Nanobody design against an antibiotic biosynthesis monooxygenase

The target is an antibiotic biosynthesis monooxygenase from Chloroflexota, possibly one domain of the full protein. The site spans helices and neighbouring strands, mixing hydrophobic and polar side chains.

Target sequence: MFVVCNRVSIHPDHAPQFEAMFMSRAHKVDQMPGFVSFQLLKPMKASDGYVVMVTWESKEHYHAWLKSESFHQGHSRTGSLPEGTMTSPQTIELYELLEHTRAEVS

Starting nanobody: QVQLQESGGGLVQAGGSLRLSCAVSGSISNILFMDWYRQAPGKQRELVASLAFLGFTEYADSVKGRFTITRDNAKNTVYLQMNSLKPEDTAVYYCHAATPPLGFLFGAVSYWGQGTQVTVSS

Modelled complex:
């Protein structure tokens, strides 16, 4: 499996709106071929950033999503944030998932 | 922030070759695609070649076998090698870079260069 993390530093005054926008948008990516899971991580320390984490079956599925009409449509409608929302440039991190251990009852 | 600077355009005879360069500066770690587009007068801008960070390439049918997109990571530069040029290749060529949407659903960003003119005479 292939994991993509978007790390973002969000100004506290904009955090509720930022979180709400992700809650309203998660459904589109979860309909894409090869989608496994989506997680939005809120930092517990002020020095840490938010993490948007999506797990894909493969890097090919991620690449196909980037090229899809869903990606382009999302780009055109959600391309702006309130001024000052991000306090530093975002970072995109790409991972191959080497180990995934889950609880037996879930 | 990403900035793109094209160079290498000019006038060339049909059957000739040119190499376009796109120098990339800024936060390049977030760039997942580097592309070349072109726009002829009175026509829509069209994709010519695409190079993904993950190694995938795509070409317009009209340029397959004649054009090659490559990247020099040491120079943060993307190239378009254009061989066997035809008058129909005459256009303004644009370098394009794209980030993924912030958080996959939130505002992908496109960056465009200023364009470089390629003119192919018969």
């Amino acid at each position: 499996m292939f994991v993509v993390c978007n790390r973002v530093s969000i100004h506290p005054d904009h955090a509720p709106q930022f979180e709400a926008m992700f809650m309203s948008r998660a459904h589109k990516v979860d309909q894409m071929p090869g989608f496994v899971s989506f997680q939005l991580l809120k930092p517990m320390k002020a020095s840490d950033g938010y993490v948007v984490m999506v797990t894909w079956e493969s890097k090919e599925h991620y690449h196909a999503w980037l090229k899809s009409e869903s990606f382009h449509q999302g780009h055109s409608r959600t391309g702006s944030l309130p001024e000052g929302t991000m306090t530093s440039p975002q970072t995109i991190e790409l991972y191959e998932l080497l180990e995934h251990t889950r609880a037996e009852v879930s | 922030q990403v900035q793109l600077q094209e160079s290498g355009g000019g006038l060339v005879q049909a059957g000739g070759s040119l190499r376009l360069s796109c120098a990339v500066s800024g936060s390049i770690s977030n760039i997942l695609f580097m592309d070349w587009y072109r726009q002829a007068p009175g026509k829509q801008r069209e994709l010519v070649a695409s190079l993904a960070f993950l190694g995938f390439t795509e070409y317009a049918d009209s340029v397959k076998g004649r054009f090659t997109i490559t990247r020099d990571n040491a120079k943060n530069t993307v190239y378009l090698q254009m061989n066997s040029l035809k008058p129909e290749d005459t256009a303004v060529y644009y370098c394009h870079a794209a980030t993924p949407p912030l958080g996959f659903l939130f505002g992908a960003v496109s960056y465009w260069g200023q364009g470089t003119q390629v003119t192919v005479s018969s």

All structures and binding outcomes here are computed, with nothing measured. Numbering is sequential along each chain and follows no antibody scheme. Edits are always to the binder, and each round is compared with the parent sequence, the best design so far.

Round 1. Ser50→Leu/Pro100→Val/Gly103→Ser/Phe106→Tyr ranks lower. In the parent, CDR2 Ser50 hydrogen-bonds to target Lys67, which a leucine side chain cannot do. In CDR3, Pro100 rests on target Ile92 and Phe106 on target Phe22. The variant has no reliable pose, so its contacts are unknown.

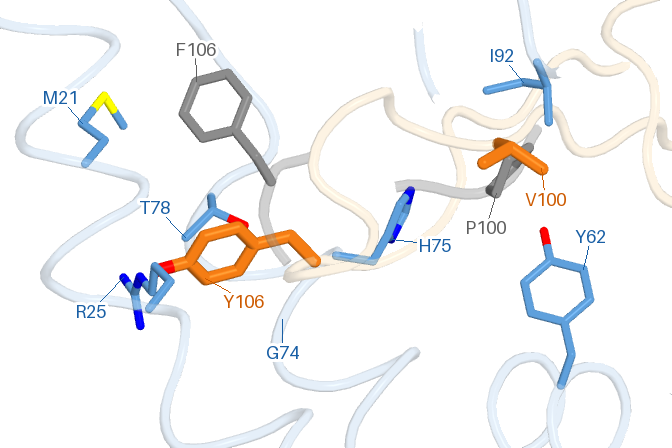
Phe106→Tyr and Pro100→Val overlaid on the parent pose near target Met21, Arg25 and Ile92, with old side chains gray, new ones orange and target residues blue. Only one of the repeated predictions is pictured each time, with dashes for its possible hydrogen bonds; the text counts only contacts that most of the models share.

Round 2. Phe53→Ile/Phe104→Thr/Leu105→Gly is superior by the score and becomes the parent sequence. CDR2 Ile53 keeps the contact with target Leu94. In CDR3, Thr104 meets target Phe22, whereas Phe104 had no stable partner; position 105 has none before or after. Binder Pro100 gains a backbone hydrogen bond to target Gln90, while Ser50 loses its bond to target Lys67. Trimming bulk may let the loops settle, though the three edits share the credit.

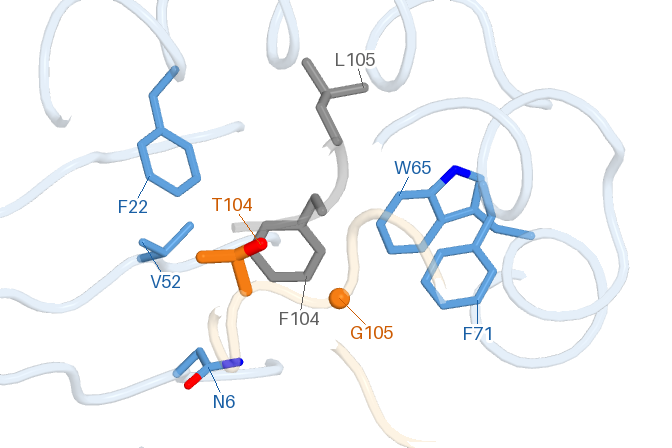
Phe104→Thr and Leu105→Gly near target Phe22, Trp65 and Phe71, with the old binder overlaid on the new pose.

Round 3. The predicted effect of Asn30→His/Leu54→Tyr/Phe56→Trp/Glu58→Met is negative. No dependable pose emerges. Methionine cannot keep Glu58's salt bridge to target Lys67, and histidine may disrupt CDR1 Asn30's hydrogen bonds to the backbone of target Gln90 and Ile92. The larger CDR2 rings may also crowd the target around Tyr62 and His63.

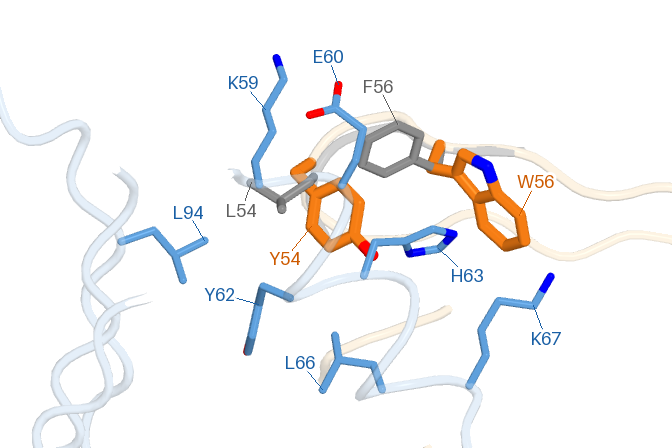
Leu54→Tyr and Phe56→Trp overlaid on the parent pose near target Glu60, Tyr62 and His63.

Round 4. Asn30→Ser/Leu102→Pro/Phe106→Arg ranks far lower, with an uncertain pose. In the parent, Leu102 lies against target Leu81 and Met86, and Phe106 against target Phe22, Arg25, Val29 and Trp65. Arginine would bring charge to a largely hydrophobic patch, and proline restricts the backbone, but neither effect is isolated.

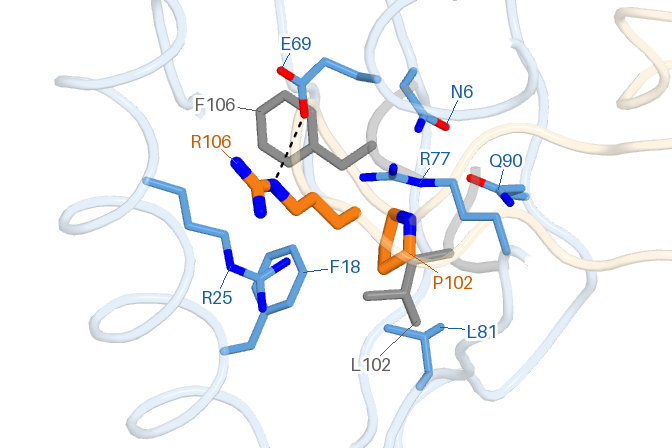
Phe106→Arg and Leu102→Pro with target Phe18, Arg25 and Leu81.

Round 5. Leu102→Ile/Gly103→Arg/Thr104→Ala/Gly107→Tyr is predicted to be very harmful, and the model cannot place the variant reliably. Alanine shortens the side chain that meets target Phe22. The two glycines only graze the target, at Asn6 and at Phe71 and His75, so long replacements may lack room or distort CDR3.

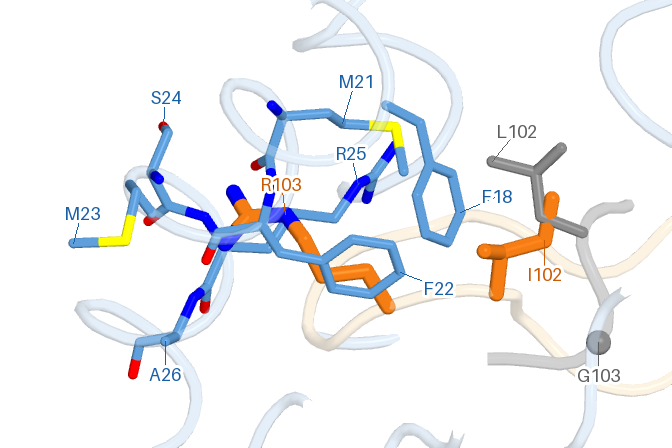
Leu102→Ile and Gly103→Arg overlaid on the parent pose near target Phe18, Phe22 and Arg25.

Round 6. Gly105→Glu is inferior by the score. Gly105 has no lasting target contact, yet this edit alone leaves the pose uncertain. Contacts do not explain the result; CDR3 may benefit from glycine's flexibility or tolerate a charge poorly here.

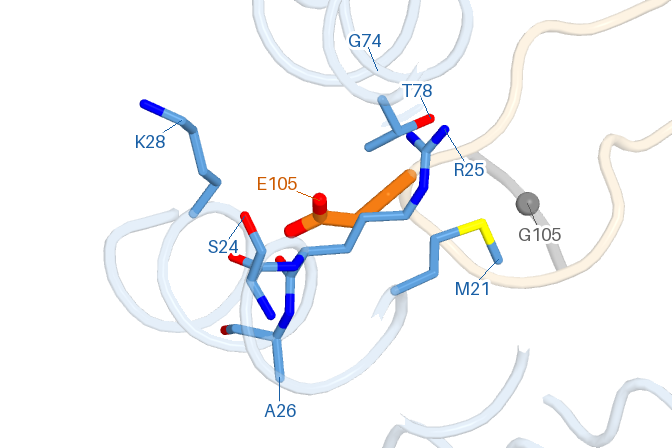
Gly105→Glu overlaid on the parent pose near target Met21, Arg25 and Lys28.

Round 7. Phe33→Asn/Phe56→Leu/Gly103→Tyr/Gly107→Thr ranks lower. Tyr103 reaches target Phe22, His27, Val29, Phe38 and Val54, and Thr107 forms a backbone hydrogen bond with target Gly79, but the binder shifts. CDR1 Phe33 lay against target Leu66 and Lys67, whereas asparagine only brushes Leu66. Leu56 keeps target His63 but loses Glu60. The CDR3 gains apparently fail to offset losses in the other loops.

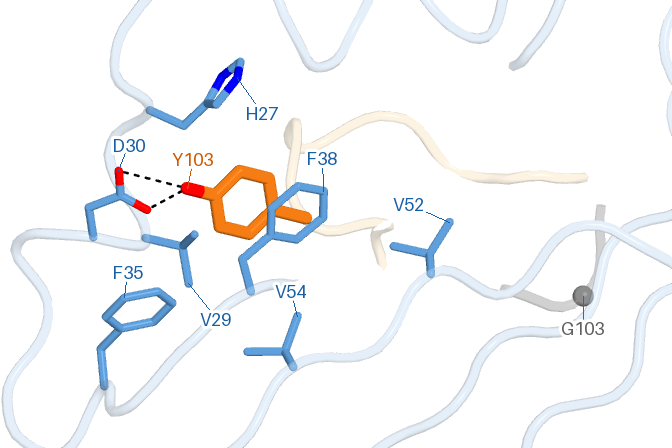
Gly103→Tyr near target His27, Val29 and Phe38, with the old binder overlaid on the new pose.

Round 8. For Asn30→Gln/Gly105→Ser/Gly107→Phe, the predicted effect is negative. The longer Gln30 loses asparagine's hydrogen bonds to the target backbone, while Ser105 and Phe107 make only glancing contacts around target Gln73. The pose moves, separating binder Leu32 from target Phe71 and binder Leu54 from target Tyr62.

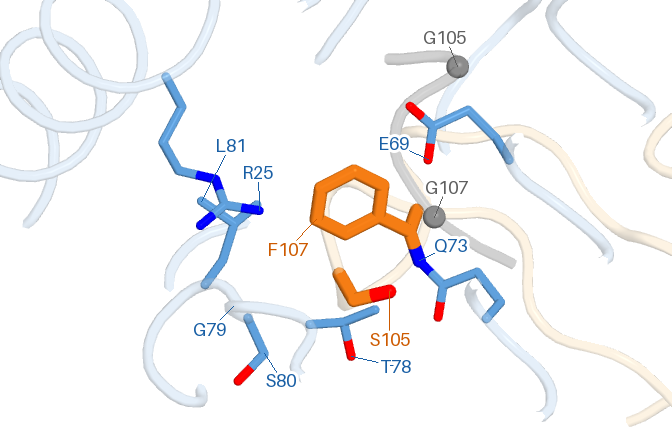
Gly107→Phe and Gly105→Ser with target Gln73, Thr78 and Gly79.

Round 9. Glu58→Tyr/Thr104→Ser/Phe106→Trp/Ala108→Lys is far inferior by the score and yields no trustworthy pose. The edits remove the charge paired with target Lys67, take a methyl group from beside target Phe22, enlarge the ring near target Trp65 and add a charge near target Phe71. Any of these could contribute.

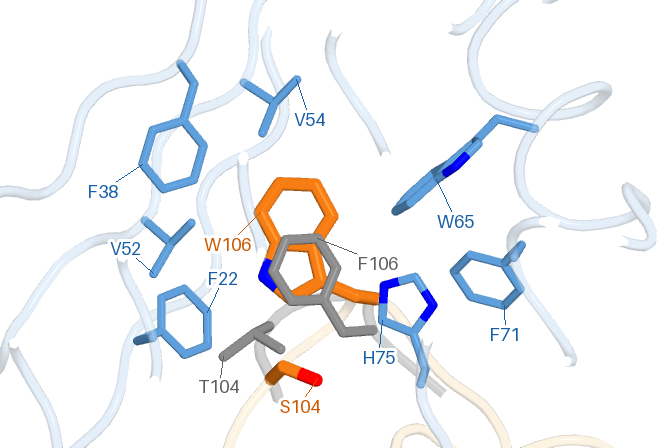
Phe106→Trp and Thr104→Ser with target Phe22, Trp65 and Phe71.

Round 10. Ser29→Asn/Asn30→Ser/Ala52→Ser/Phe56→Ile is predicted to be helpful, and all four edits carry forward. Position 29, previously without a stable partner, now lies against target Thr91 and forms a backbone hydrogen bond with target Ile92. Ser30 gives up asparagine's hydrogen bonds but stays against target Gln90 and Ile92. In CDR2, the new Ser52 hydroxyl bonds to target His63, which alanine only grazed, and Ile56 keeps His63 while losing Glu60. Ser30 also appears in round 4, so its value may depend on the accompanying edits.

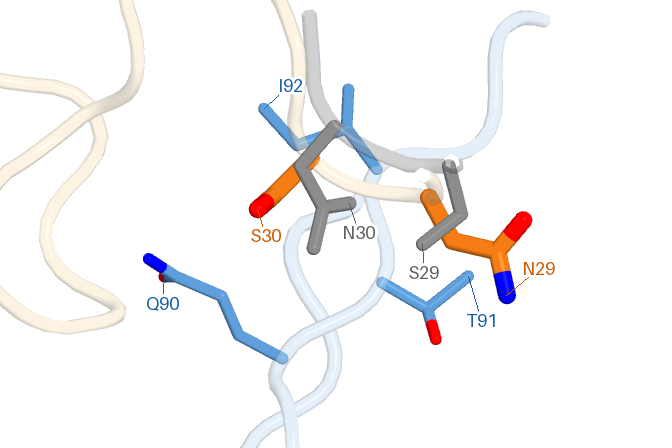
Asn30→Ser and Ser29→Asn with target Gln90, Thr91 and Ile92.

Round 11. Leu32→Trp/Leu54→Trp/Pro100→Asp/Leu102→Asn ranks much lower, and its pose is unresolved. In the parent, CDR1 Leu32 sits against target Leu66, Phe71 and Ile92, and Leu54 against target Phe2, Lys59, Tyr62 and His63. Tryptophan may overfill both spaces. Asp100 and Asn102 would put polar groups beside hydrophobic target Ile92 and Met86.

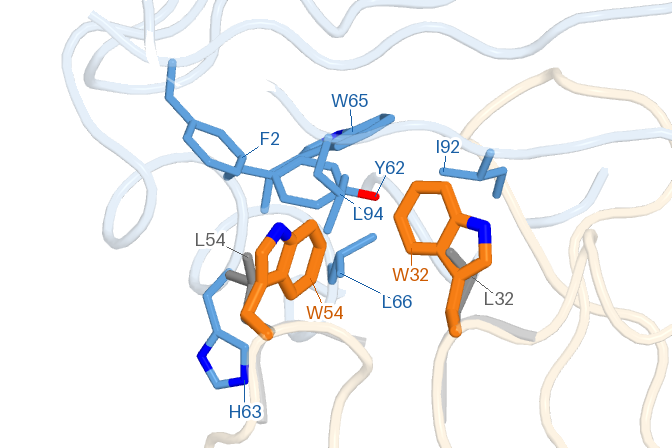
Leu54→Trp and Leu32→Trp overlaid on the parent pose near target Phe2, Tyr62 and Leu66.

Round 12. Phe33→His/Gly103→Phe/Phe106→Leu/Gly107→Tyr has a strongly negative predicted effect. Phe103 finds target Phe18, Met21 and Phe22, but the glycine's backbone hydrogen bonds to target Asn6 and Gln90 disappear. Tyr107 trades a backbone bond to target Phe71 for contact with target Gly74 and His75. His33 and Leu106 touch only lightly where the phenylalanines were well seated, which may outweigh the new contacts.

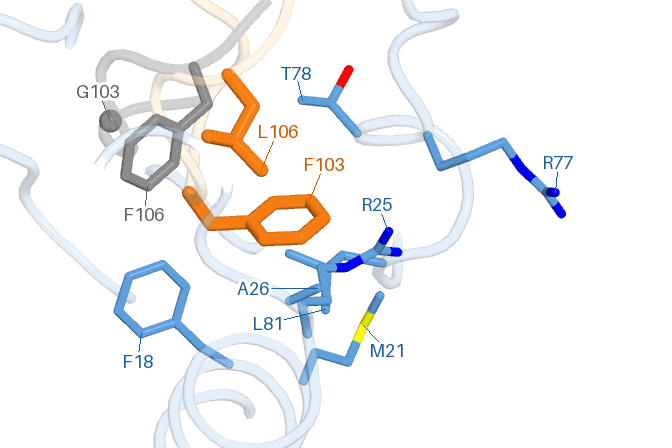
Gly103→Phe and Phe106→Leu near target Phe18, Met21 and Arg25, with the old binder overlaid on the new pose.

Round 13. By the score, Ser30→Gly/Leu54→Tyr/Leu102→Ser is much inferior. No reliable pose is found. Glycine removes the side chain beside target Gln90 and Ile92, serine offers little to target Leu81 and Met86, and a ring at position 54 may again be too large.

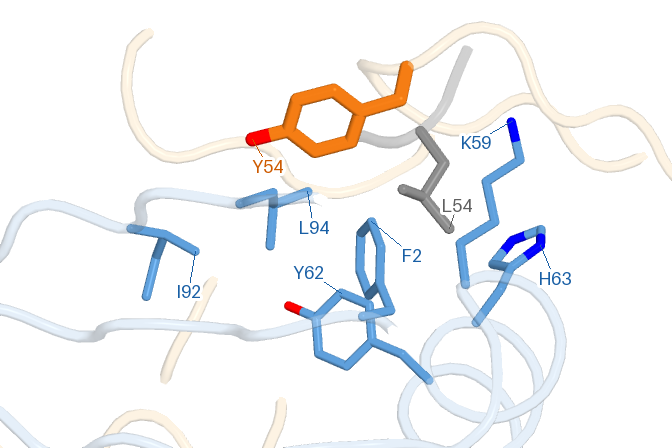
Leu54→Tyr with target Phe2, Lys59, Tyr62 and His63.

Round 14. Ser52→Thr/Glu58→Ser/Pro100→His/Gly107→Met ranks far lower. Thr52 still touches target His63 but without the hydrogen bond, and Ser58 loses the salt bridge to target Lys67. Met107 gives up the backbone bond to target Phe71 for contacts around target Gly74. His100 adds a hydrogen bond to target Asn6 and contact with Trp65, but the binder shifts, and its Phe33 leaves target Leu66. The lost interactions appear to matter more than the added ones.

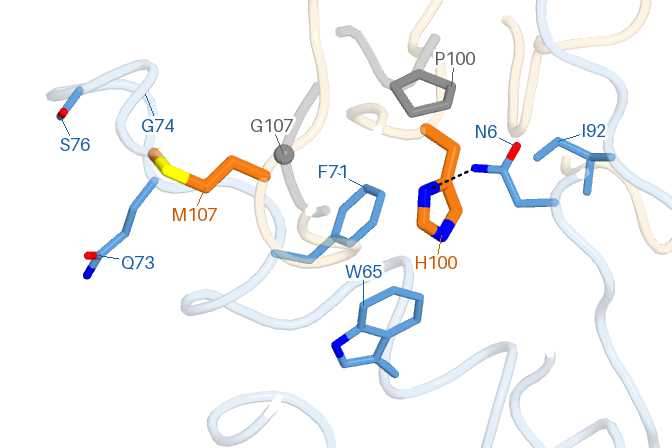
Pro100→His and Gly107→Met with target Asn6, Trp65 and Gly74.

Round 15. Leu54→Val ranks higher and gives the next parent sequence. Valine keeps the contacts with target Phe2, Lys59, Tyr62 and His63, while binder Ile53 gains target Tyr62 and Ile56 gains target Glu60. The shorter side chain probably lets CDR2 sit closer, consistent with the losses in every variant carrying tyrosine or tryptophan here.

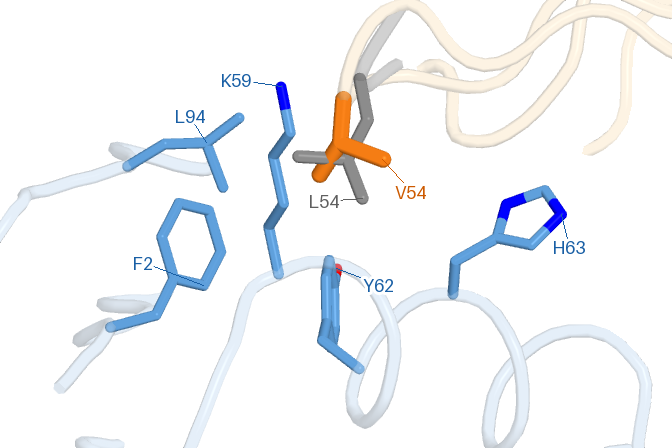
Leu54→Val with target Phe2, Lys59, Tyr62 and His63.

Round 16. Ile56→Leu is predicted to be harmful. Both isomers contact target Glu60 and His63, but the surroundings change. Target Lys67 loses its salt bridge to binder Glu58 and its contact with Phe33, gaining a hydrogen bond from Ser50 instead. Isoleucine's branching next to the backbone may hold CDR2 in a more favorable arrangement.

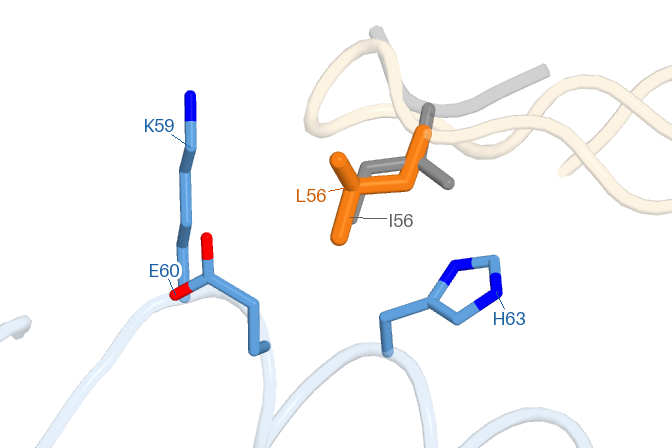
Ile56→Leu with target Lys59, Glu60 and His63.

Round 17. The predicted effect of Thr99→Val/Pro100→Leu/Gly103→Pro/Val109→Thr is positive, and the set is kept. Leu100 retains contact with target Ile92 and the backbone bond to Gln90, and also reaches target Phe71. Pro103 sits against target Val8, Phe18 and Met86, which glycine only skimmed. Positions 99 and 109 have no stable partner before or after. Better filling of hydrophobic space is a plausible cause, though no edit is isolated.

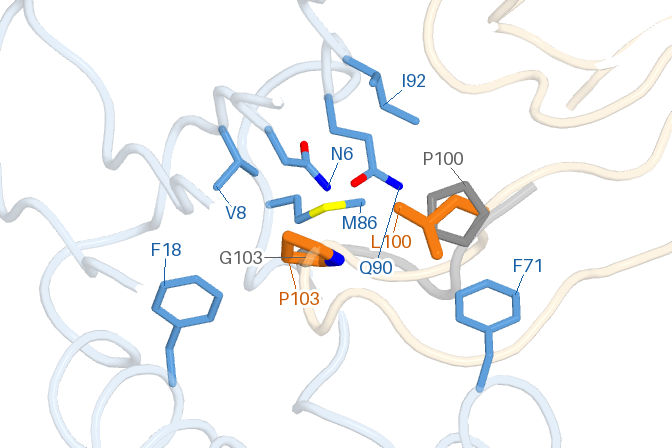
Gly103→Pro and Pro100→Leu with target Val8, Phe18, Phe71 and Ile92.

The best design overall combines rounds 2, 10, 15 and 17. It ranks far higher than the start, and its interface is predicted with confidence.

Final nanobody: QVQLQESGGGLVQAGGSLRLSCAVSGSINSILFMDWYRQAPGKQRELVASLSIVGITEYADSVKGRFTITRDNAKNTVYLQMNSLKPEDTAVYYCHAAVLPLPTGFGATSYWGQGTQVTVSS

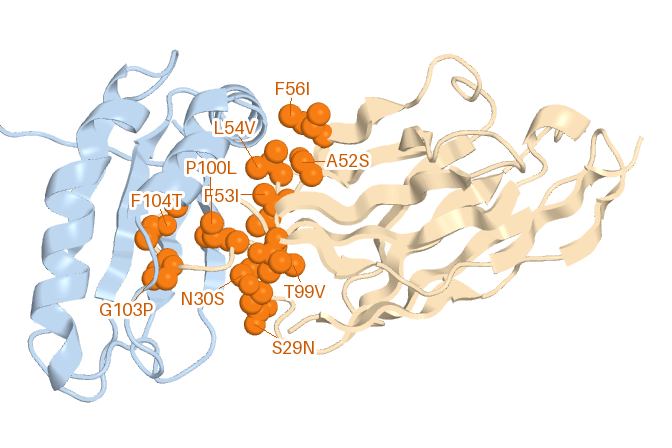
The final complex, with the target pale blue, the binder pale orange and side chains that differ from the start as orange spheres.

The predictions favor compact CDR2 side chains against the target helix bearing Tyr62 and His63. Single edits give the firmest evidence: valine over leucine at binder position 54, and isoleucine over leucine at 56. Ile53 adds hydrophobic contact, Ser52 supplies a hydrogen bond to target His63, and Glu58 a salt bridge to target Lys67. In CDR1, the favored arrangement has Asn29 and a small Ser30 along target residues 90 to 92, with hydrophobic Leu32 and Phe33 over target Leu66.

In CDR3, the models favor Leu100 against target Phe71 and Ile92, a compact Pro103 against target Val8, Phe18 and Met86, Thr104 beside target Met21, and aromatic Phe106 against target Trp65 and Phe71. Glycine is preferred at 105, where glutamate alone ranks lower, and at 107, whose backbone bonds to target Phe71. Leu102 is not among the final contacts, yet every variant replacing it ranks far lower.

On evidence mostly from combined edits, the predictions argue against large rings at binder positions 32, 54, 103 and 107, new charges in CDR3, and loss of Glu58. Extra contacts are not expected to improve binding when they displace the loops from their existing partners.